Designing a minibinder against a Lentilactobacillus prevent-host-death protein

A lone cysteine sits on the long, largely helical surface that forms our binding site on a prevent-host-death family protein from Lentilactobacillus. Around it lie threonines, hydrophobic side chains and several acidic residues. The binder is a 70-residue minibinder with three helices.

Target sequence: MDNLELLSQLNSAFEDYNQVATKQHQDTYRVHLRNGAVIVSADRSQKVWEIPGDLLTLMNRIKNNAQINECTIGTLADLENIEHELRTAKY

Starting binder: MSLRERGEMVLREIREVRELLESILRRKGVEPTGDIREEVAHLSVEEKRELHRIAMEVKRRGLEVLREAQ

A model of the two together, with the target as the first chain:
Amino acid sequence: MDNLELLSQLNSAFEDYNQVATKQHQDTYRVHLRNGAVIVSADRSQKVWEIPGDLLTLMNRIKNNAQINECTIGTLADLENIEHELRTAKY
Amino acid sequence: MSLRERGEMVLREIREVRELLESILRRKGVEPTGDIREEVAHLSVEEKRELHRIAMEVKRRGLEVLREAQ
Repeated sequence: MDNLELLSQLNSAFEDYNQVATKQHQDTYRVHLRNGAVIVSADRSQKVWEIPGDLLTLMNRIKNNAQINECTIGTLADLENIEHELRTAKY
Repeated sequence: MSLRERGEMVLREIREVRELLESILRRKGVEPTGDIREEVAHLSVEEKRELHRIAMEVKRRGLEVLREAQ
């Protein structure tokens, strides 16, 4: 997997957060490669910092966080459906 | 406890899960919108893990009530 594909996947992982952050006037985040280093930038604060390690290590960390994100979203949505069913259940 | 009472308890617990999410968001200065995906994106990993744990237990009990009501 080349660095362009890894960068694309990493920046896609921030998309949901960035959409909310934009509405709330908070920093959004982007990942870049500069001189072989993994750099994260924050747009509103104009802060830039280096992440230790390579793109694959960062990708794996973000994939793990995305897993809990999707599980939490899914379970909360399931509760809305269960609420509807319980309100219409016959006992 | 009757099946009806268990169902009512689960309904209260579902409401409490929603209130917990909203309280976390307000502590972070984020106004709740009702858009679950958007709201969860603001939570820390630890907040997501704890909220998910609580929500899963409520889900388990809710599904049990619905299965028994059939």

All structures and binding effects here are model predictions, so experiments might show something different. Each variant is compared with the baseline, the best design so far, and replacements are always in the binder.

1. R4Q+L11Y+I36A+L66E: good idea or bad idea for binding? Result: Bad idea; predicted binding drops sharply. On helix 1, Q4 still meets target Y91, but Y11 gives up target L86 while gaining a hydrogen bond to R87. On helix 2, A36 only grazes target I73 and L76, which isoleucine covers. On helix 3, E66 also loses L86 and puts an acid beside target E85. Thinner hydrophobic contact is a plausible cause, though no single replacement can be blamed.

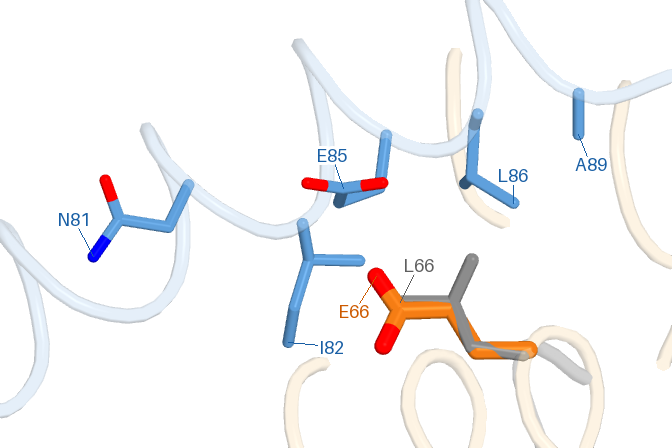
L66E is shown with target I82, E85 and L86, the old side chain in gray, the new one in orange and target residues in blue. In every panel, a dashed line is a polar contact in that particular model; a bond that most other predictions lack is treated as absent in the text.

2. Does E38L+H52L+V65L+L66V affect how the binder holds the target? Result: It doesn't appear to; predicted binding is about the same. On helix 2, L38 loses the salt bridge to target K23. On helix 3, L52 stays against target C71 and T75 but cannot form histidine's hydrogen bond to T75, while L65 and V66 both touch target L86. Either the lost polar contacts matter little here or other changes offset them. The baseline stays.

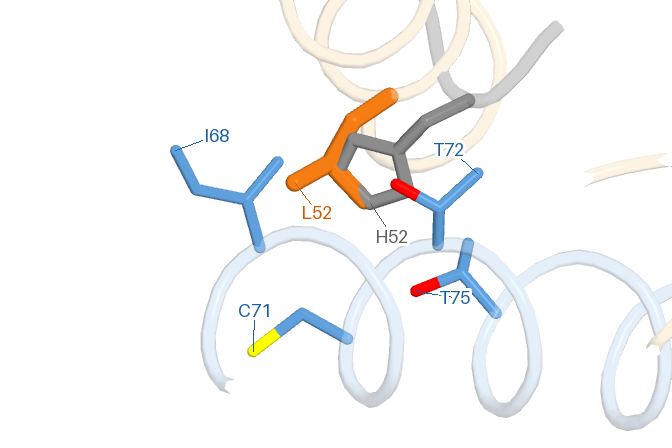
H52L is shown with target I68, C71, T72 and T75.

3. Does E38D+A41Y+R49M+H52W gain or lose affinity compared with the baseline? Result: It loses predicted affinity. Binder Y41 adds contact with target N69 and I73, M49 settles against I68, and W52 keeps a hydrogen bond to T75. However, D38, one carbon shorter than glutamate, no longer holds target V20 or K23. That loss may contribute, but the replacements are not separated. Added bulk and new contacts do not guarantee a gain.

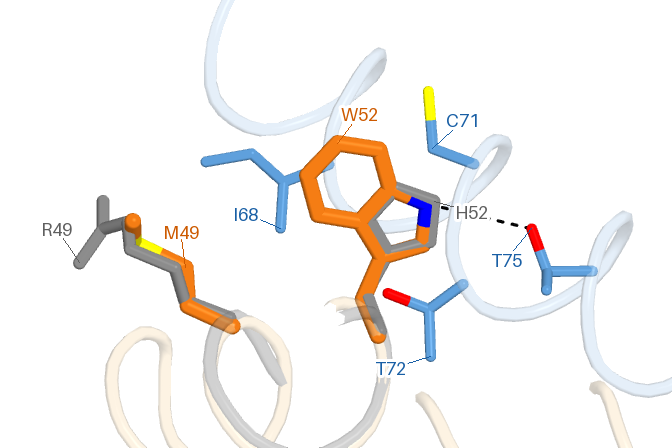
H52W and R49M are shown with target I68, C71, T72 and T75, with the old binder laid onto the new pose.

4. Is the A41G variant worse at binding than the baseline? Result: No, they are predicted to be comparable. Binder A41, on helix 2, only brushes target Y17 and N69, and glycine remains just within reach of N69. The alanine's methyl group seems to contribute little, and the replacement is not kept.

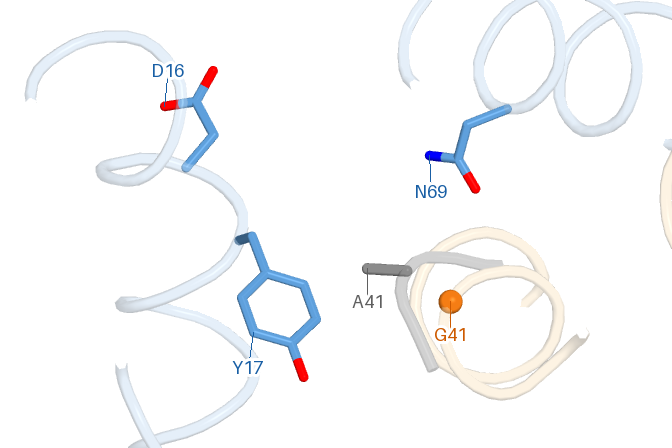
A41G is shown with target D16, Y17 and N69.

5. L21K+H42L+H52R+M56R: good idea or bad idea? Result: Good idea; predicted affinity rises. On helix 2, H42 touches only target V20, whereas L42 spreads across Y17, V20, A21 and Q24, a largely nonpolar patch suited to leucine. Binder K21 remains marginal near target L76, R52 lies against C71 and T72 without the hydrogen bond to T75, and R56 has little contact with T75. Elsewhere, binder R18 gains a salt bridge to target E83, and binder V30 meets target Q24 and Q26. L42 is an attractive explanation, but credit belongs to the set, which is carried forward as the new baseline.

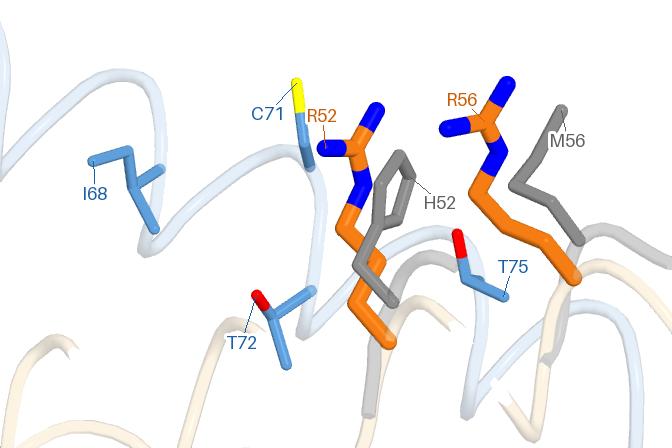
H52R and M56R are shown with target I68, C71, T72 and T75.

6. Does R37Y affect binding? Result: It seems to; predicted binding weakens. Binder R37, on helix 2, rests against target I73 and forms a salt bridge with E70. Tyrosine preserves the I73 contact but has no positive charge to offer E70, which probably explains the loss. Neighboring binder I36 also shifts from target E80 to A77.

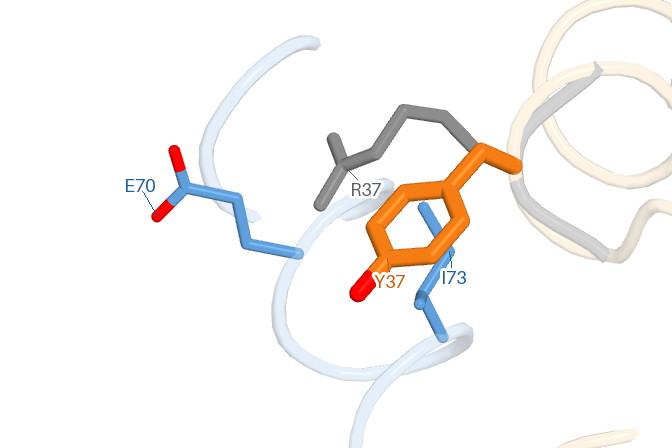
R37Y is shown with target E70 and I73.

7. Does E38H gain or lose affinity? Result: It loses a great deal of predicted affinity. Histidine still touches target V20 but cannot reproduce glutamate's salt bridge to K23. That suggests the charge pair is useful. Yet the variant containing E38L also lacks it and holds steady, so either its other replacements compensate or histidine carries a further cost that the contacts do not reveal.

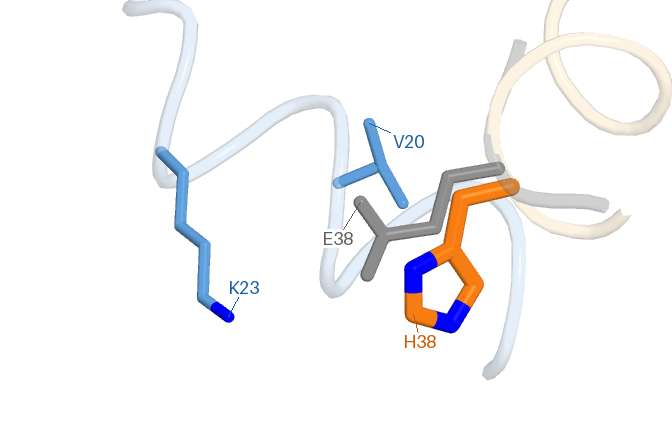
E38H is shown with target V20 and K23.

8. Is K28R worse at binding than the baseline? Result: Yes, it is predicted to be worse. At the end of binder helix 1, both lysine and arginine only skim target Q26, and the charge is unchanged. However, binder E31 in the following loop loses its backbone hydrogen bond to target Q24. The larger arginine may disturb the way this loop sits.

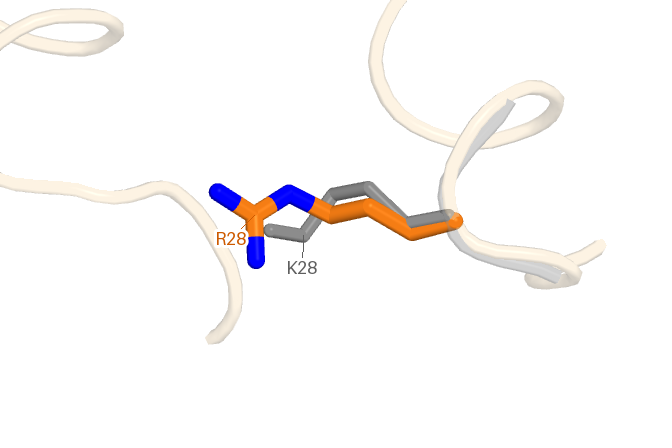
K28R is shown alone, with no target residue close enough to be drawn.

9. A41L: good idea or bad idea? Result: Good idea; predicted binding improves. Binder A41 now only brushes target Y17, while leucine comes lightly within reach of Y17, V20 and N69. It may fill spare room beside binder L42, though such faint contacts explain little, and binder K48 loses some contact with N69. A41L joins the baseline.

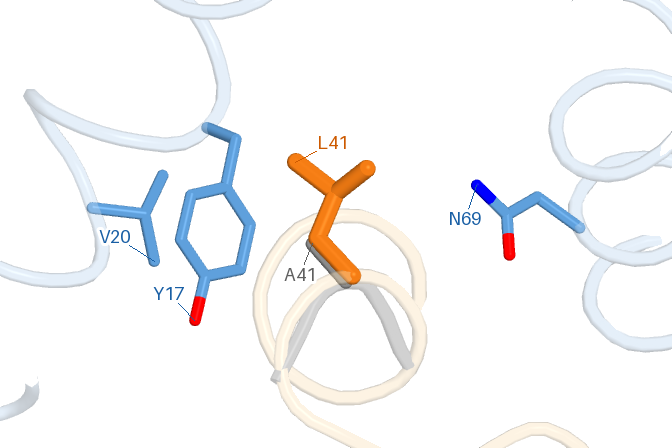
A41L is shown with target Y17, V20 and N69.

10. Does V65I affect binding? Result: It doesn't appear to; predicted affinity holds steady. Near the end of binder helix 3, valine and isoleucine both rest on target L86. As with the earlier leucine, an extra carbon finds no new partner, so a modest hydrophobic side chain seems sufficient. V65 stays.

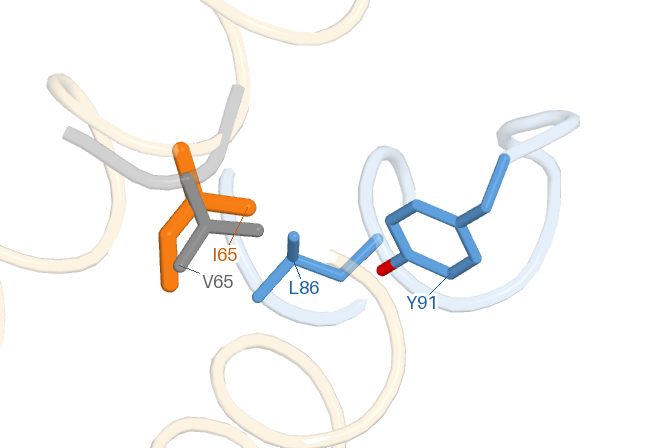
V65I is shown with target L86 and Y91.

11. Does R56L+V58W+K59N+L63I gain or lose affinity? Result: It loses heavily in predicted affinity. All of these lie on helix 3. W58 has little of valine's contact with target L79, and N59 loses both I82 and the salt bridge to D78. Binder L56 drifts from target T75 toward Y17, and I63 leaves target I82 for F14 and Y29. Such different partners suggest that the helix has been displaced, perhaps by the bulky tryptophan or the lost charge pair.

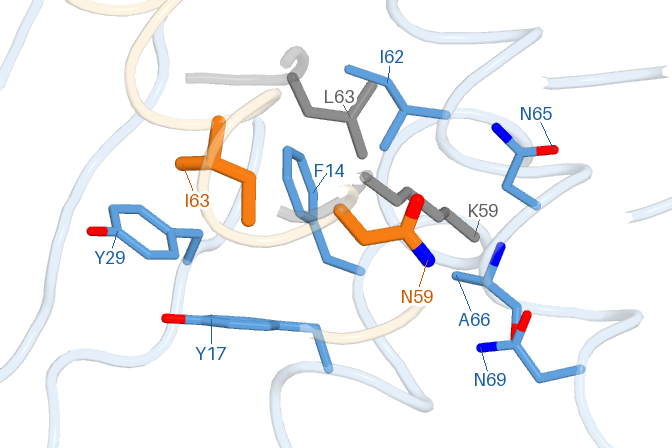
K59N and L63I are shown with target residues including F14, Y17, Y29 and N69, with the old binder laid onto the new pose.

12. Is I36L worse at binding than the baseline? Result: No, predicted binding is comparable. Binder I36 lies against target I73, L76 and E80. Leucine keeps L76 and trades the others for A77. Unlike the earlier alanine, it preserves the hydrophobic bulk, which may matter more than the exact branching. I36 stays.

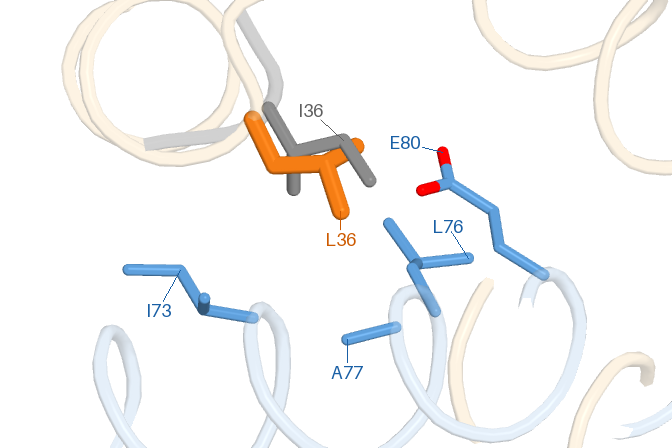
I36L is shown with target I73, L76, A77 and E80.

13. R56N+K59R+L66H+A69W: good idea or bad idea? Result: Neither, really; predicted binding holds steady. Along helix 3, N56 gains a hydrogen bond to target T75, and R59 preserves lysine's contact with I82 and salt bridge to D78. H66 retains only target E85, W69 moves from Y91 to A89 and K90, and binder V65 loses target L86. Gains and losses may cancel, and none of these replacements is kept.

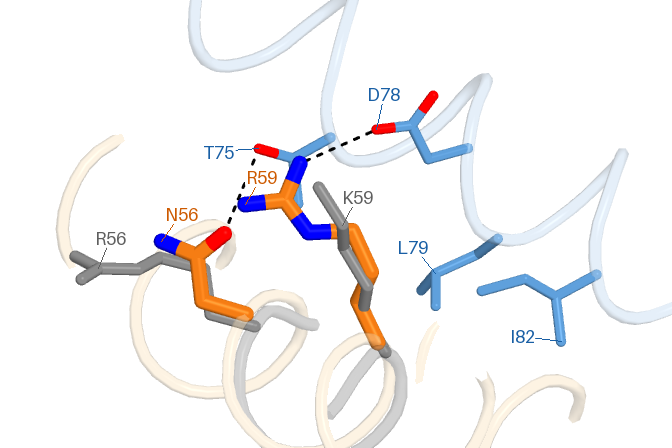
K59R and R56N are shown with target T75, D78, L79 and I82.

14. Does R52M affect binding? Result: It doesn't appear to; predicted affinity is conserved. In this baseline, binder R52 lies against target C71 and T72 and hydrogen bonds to T72. Methionine gives up that bond but keeps both neighbors and adds T75. This small patch seems to accept a flexible side chain with or without a charge. R52 stays.

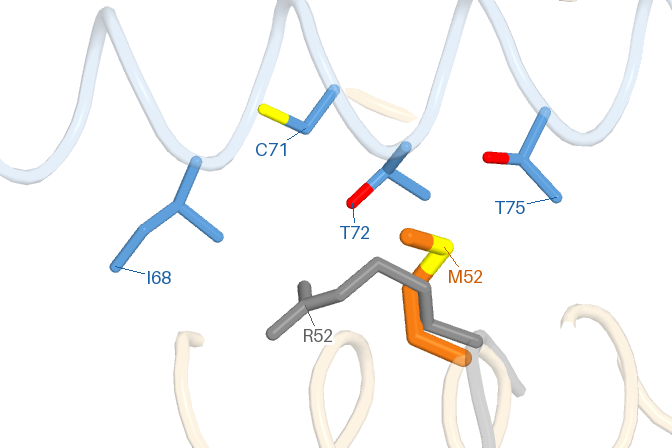
R52M is shown with target I68, C71, T72 and T75.

15. Does L11Q+I14E+R18K+E31Q gain or lose affinity? Result: It is predicted to lose a great deal, and its position on the target is too uncertain to assign contacts. In the baseline, binder L11 and I14 on helix 1 together cover target L79, I82, E83, L86 and R87. Binder R18 pairs with E83, and E31 makes the backbone hydrogen bond to Q24. Polar replacements at 11 and 14 probably spoil the hydrophobic face, with E14 possibly repelled by target E83, but neither is tested alone.

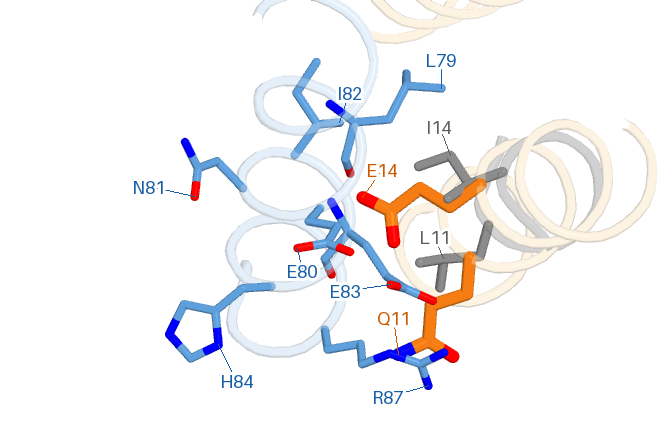
I14E and L11Q are shown with target residues including L79, I82, E83 and R87, with the variant laid onto the earlier design's pose.

16. Is L66R worse at binding than the baseline? Result: No, the two are predicted to be comparable. Binder L66 touches target I82, E85 and L86. Arginine gives up the hydrophobic neighbors but forms a salt bridge with E85, apparently an even trade at this edge of the interface. L66 stays.

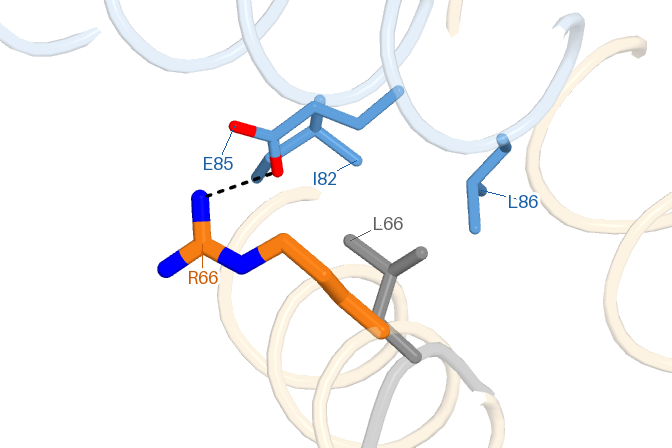
L66R is shown with target I82, E85 and L86.

The best design overall is the baseline from variant 9, carrying L21K+A41L+H42L+H52R+M56R. It is predicted to bind far better than the starting design, and its interface is modelled with confidence.

Final binder: MSLRERGEMVLREIREVRELKESILRRKGVEPTGDIREEVLLLSVEEKRELRRIAREVKRRGLEVLREAQ

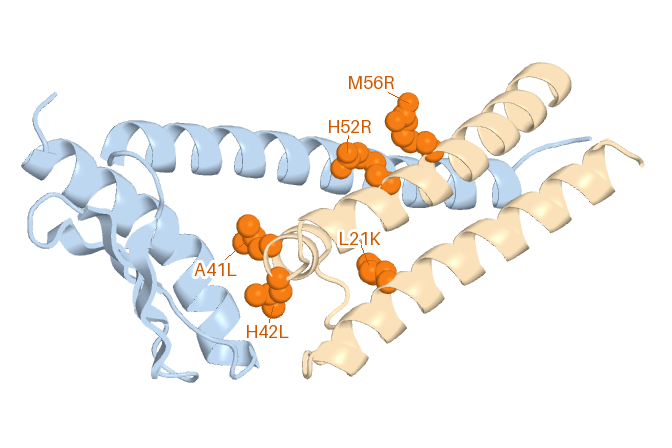
The whole final complex is shown with the target in pale blue, the binder in pale orange and the side chains that differ from the start as orange spheres.

What does this target want from a binder? The predictions favor hydrophobic cover along target I73, L76, L79, I82 and L86, supplied by binder V10, L11, I14, V17, I36, V58, L63 and V65. They also favor leucine at binder position 41 and, as part of a set, at 42, facing the patch around target Y17 and V20. Around these surfaces they favor complementary charges: binder R37 for target E70, E38 for K23, R18 for E83, and lysine or arginine at 59 for D78. Binder positions 52 and 66 appear to allow either hydrophobic or positively charged side chains.

The predictions argue most directly against tyrosine at binder position 37, histidine at 38 and arginine at 28. On the less direct evidence of combined replacements, they also discourage polar residues at 11 and 14, alanine at 36, a bulky ring at 58 and a short, neutral side chain at 59.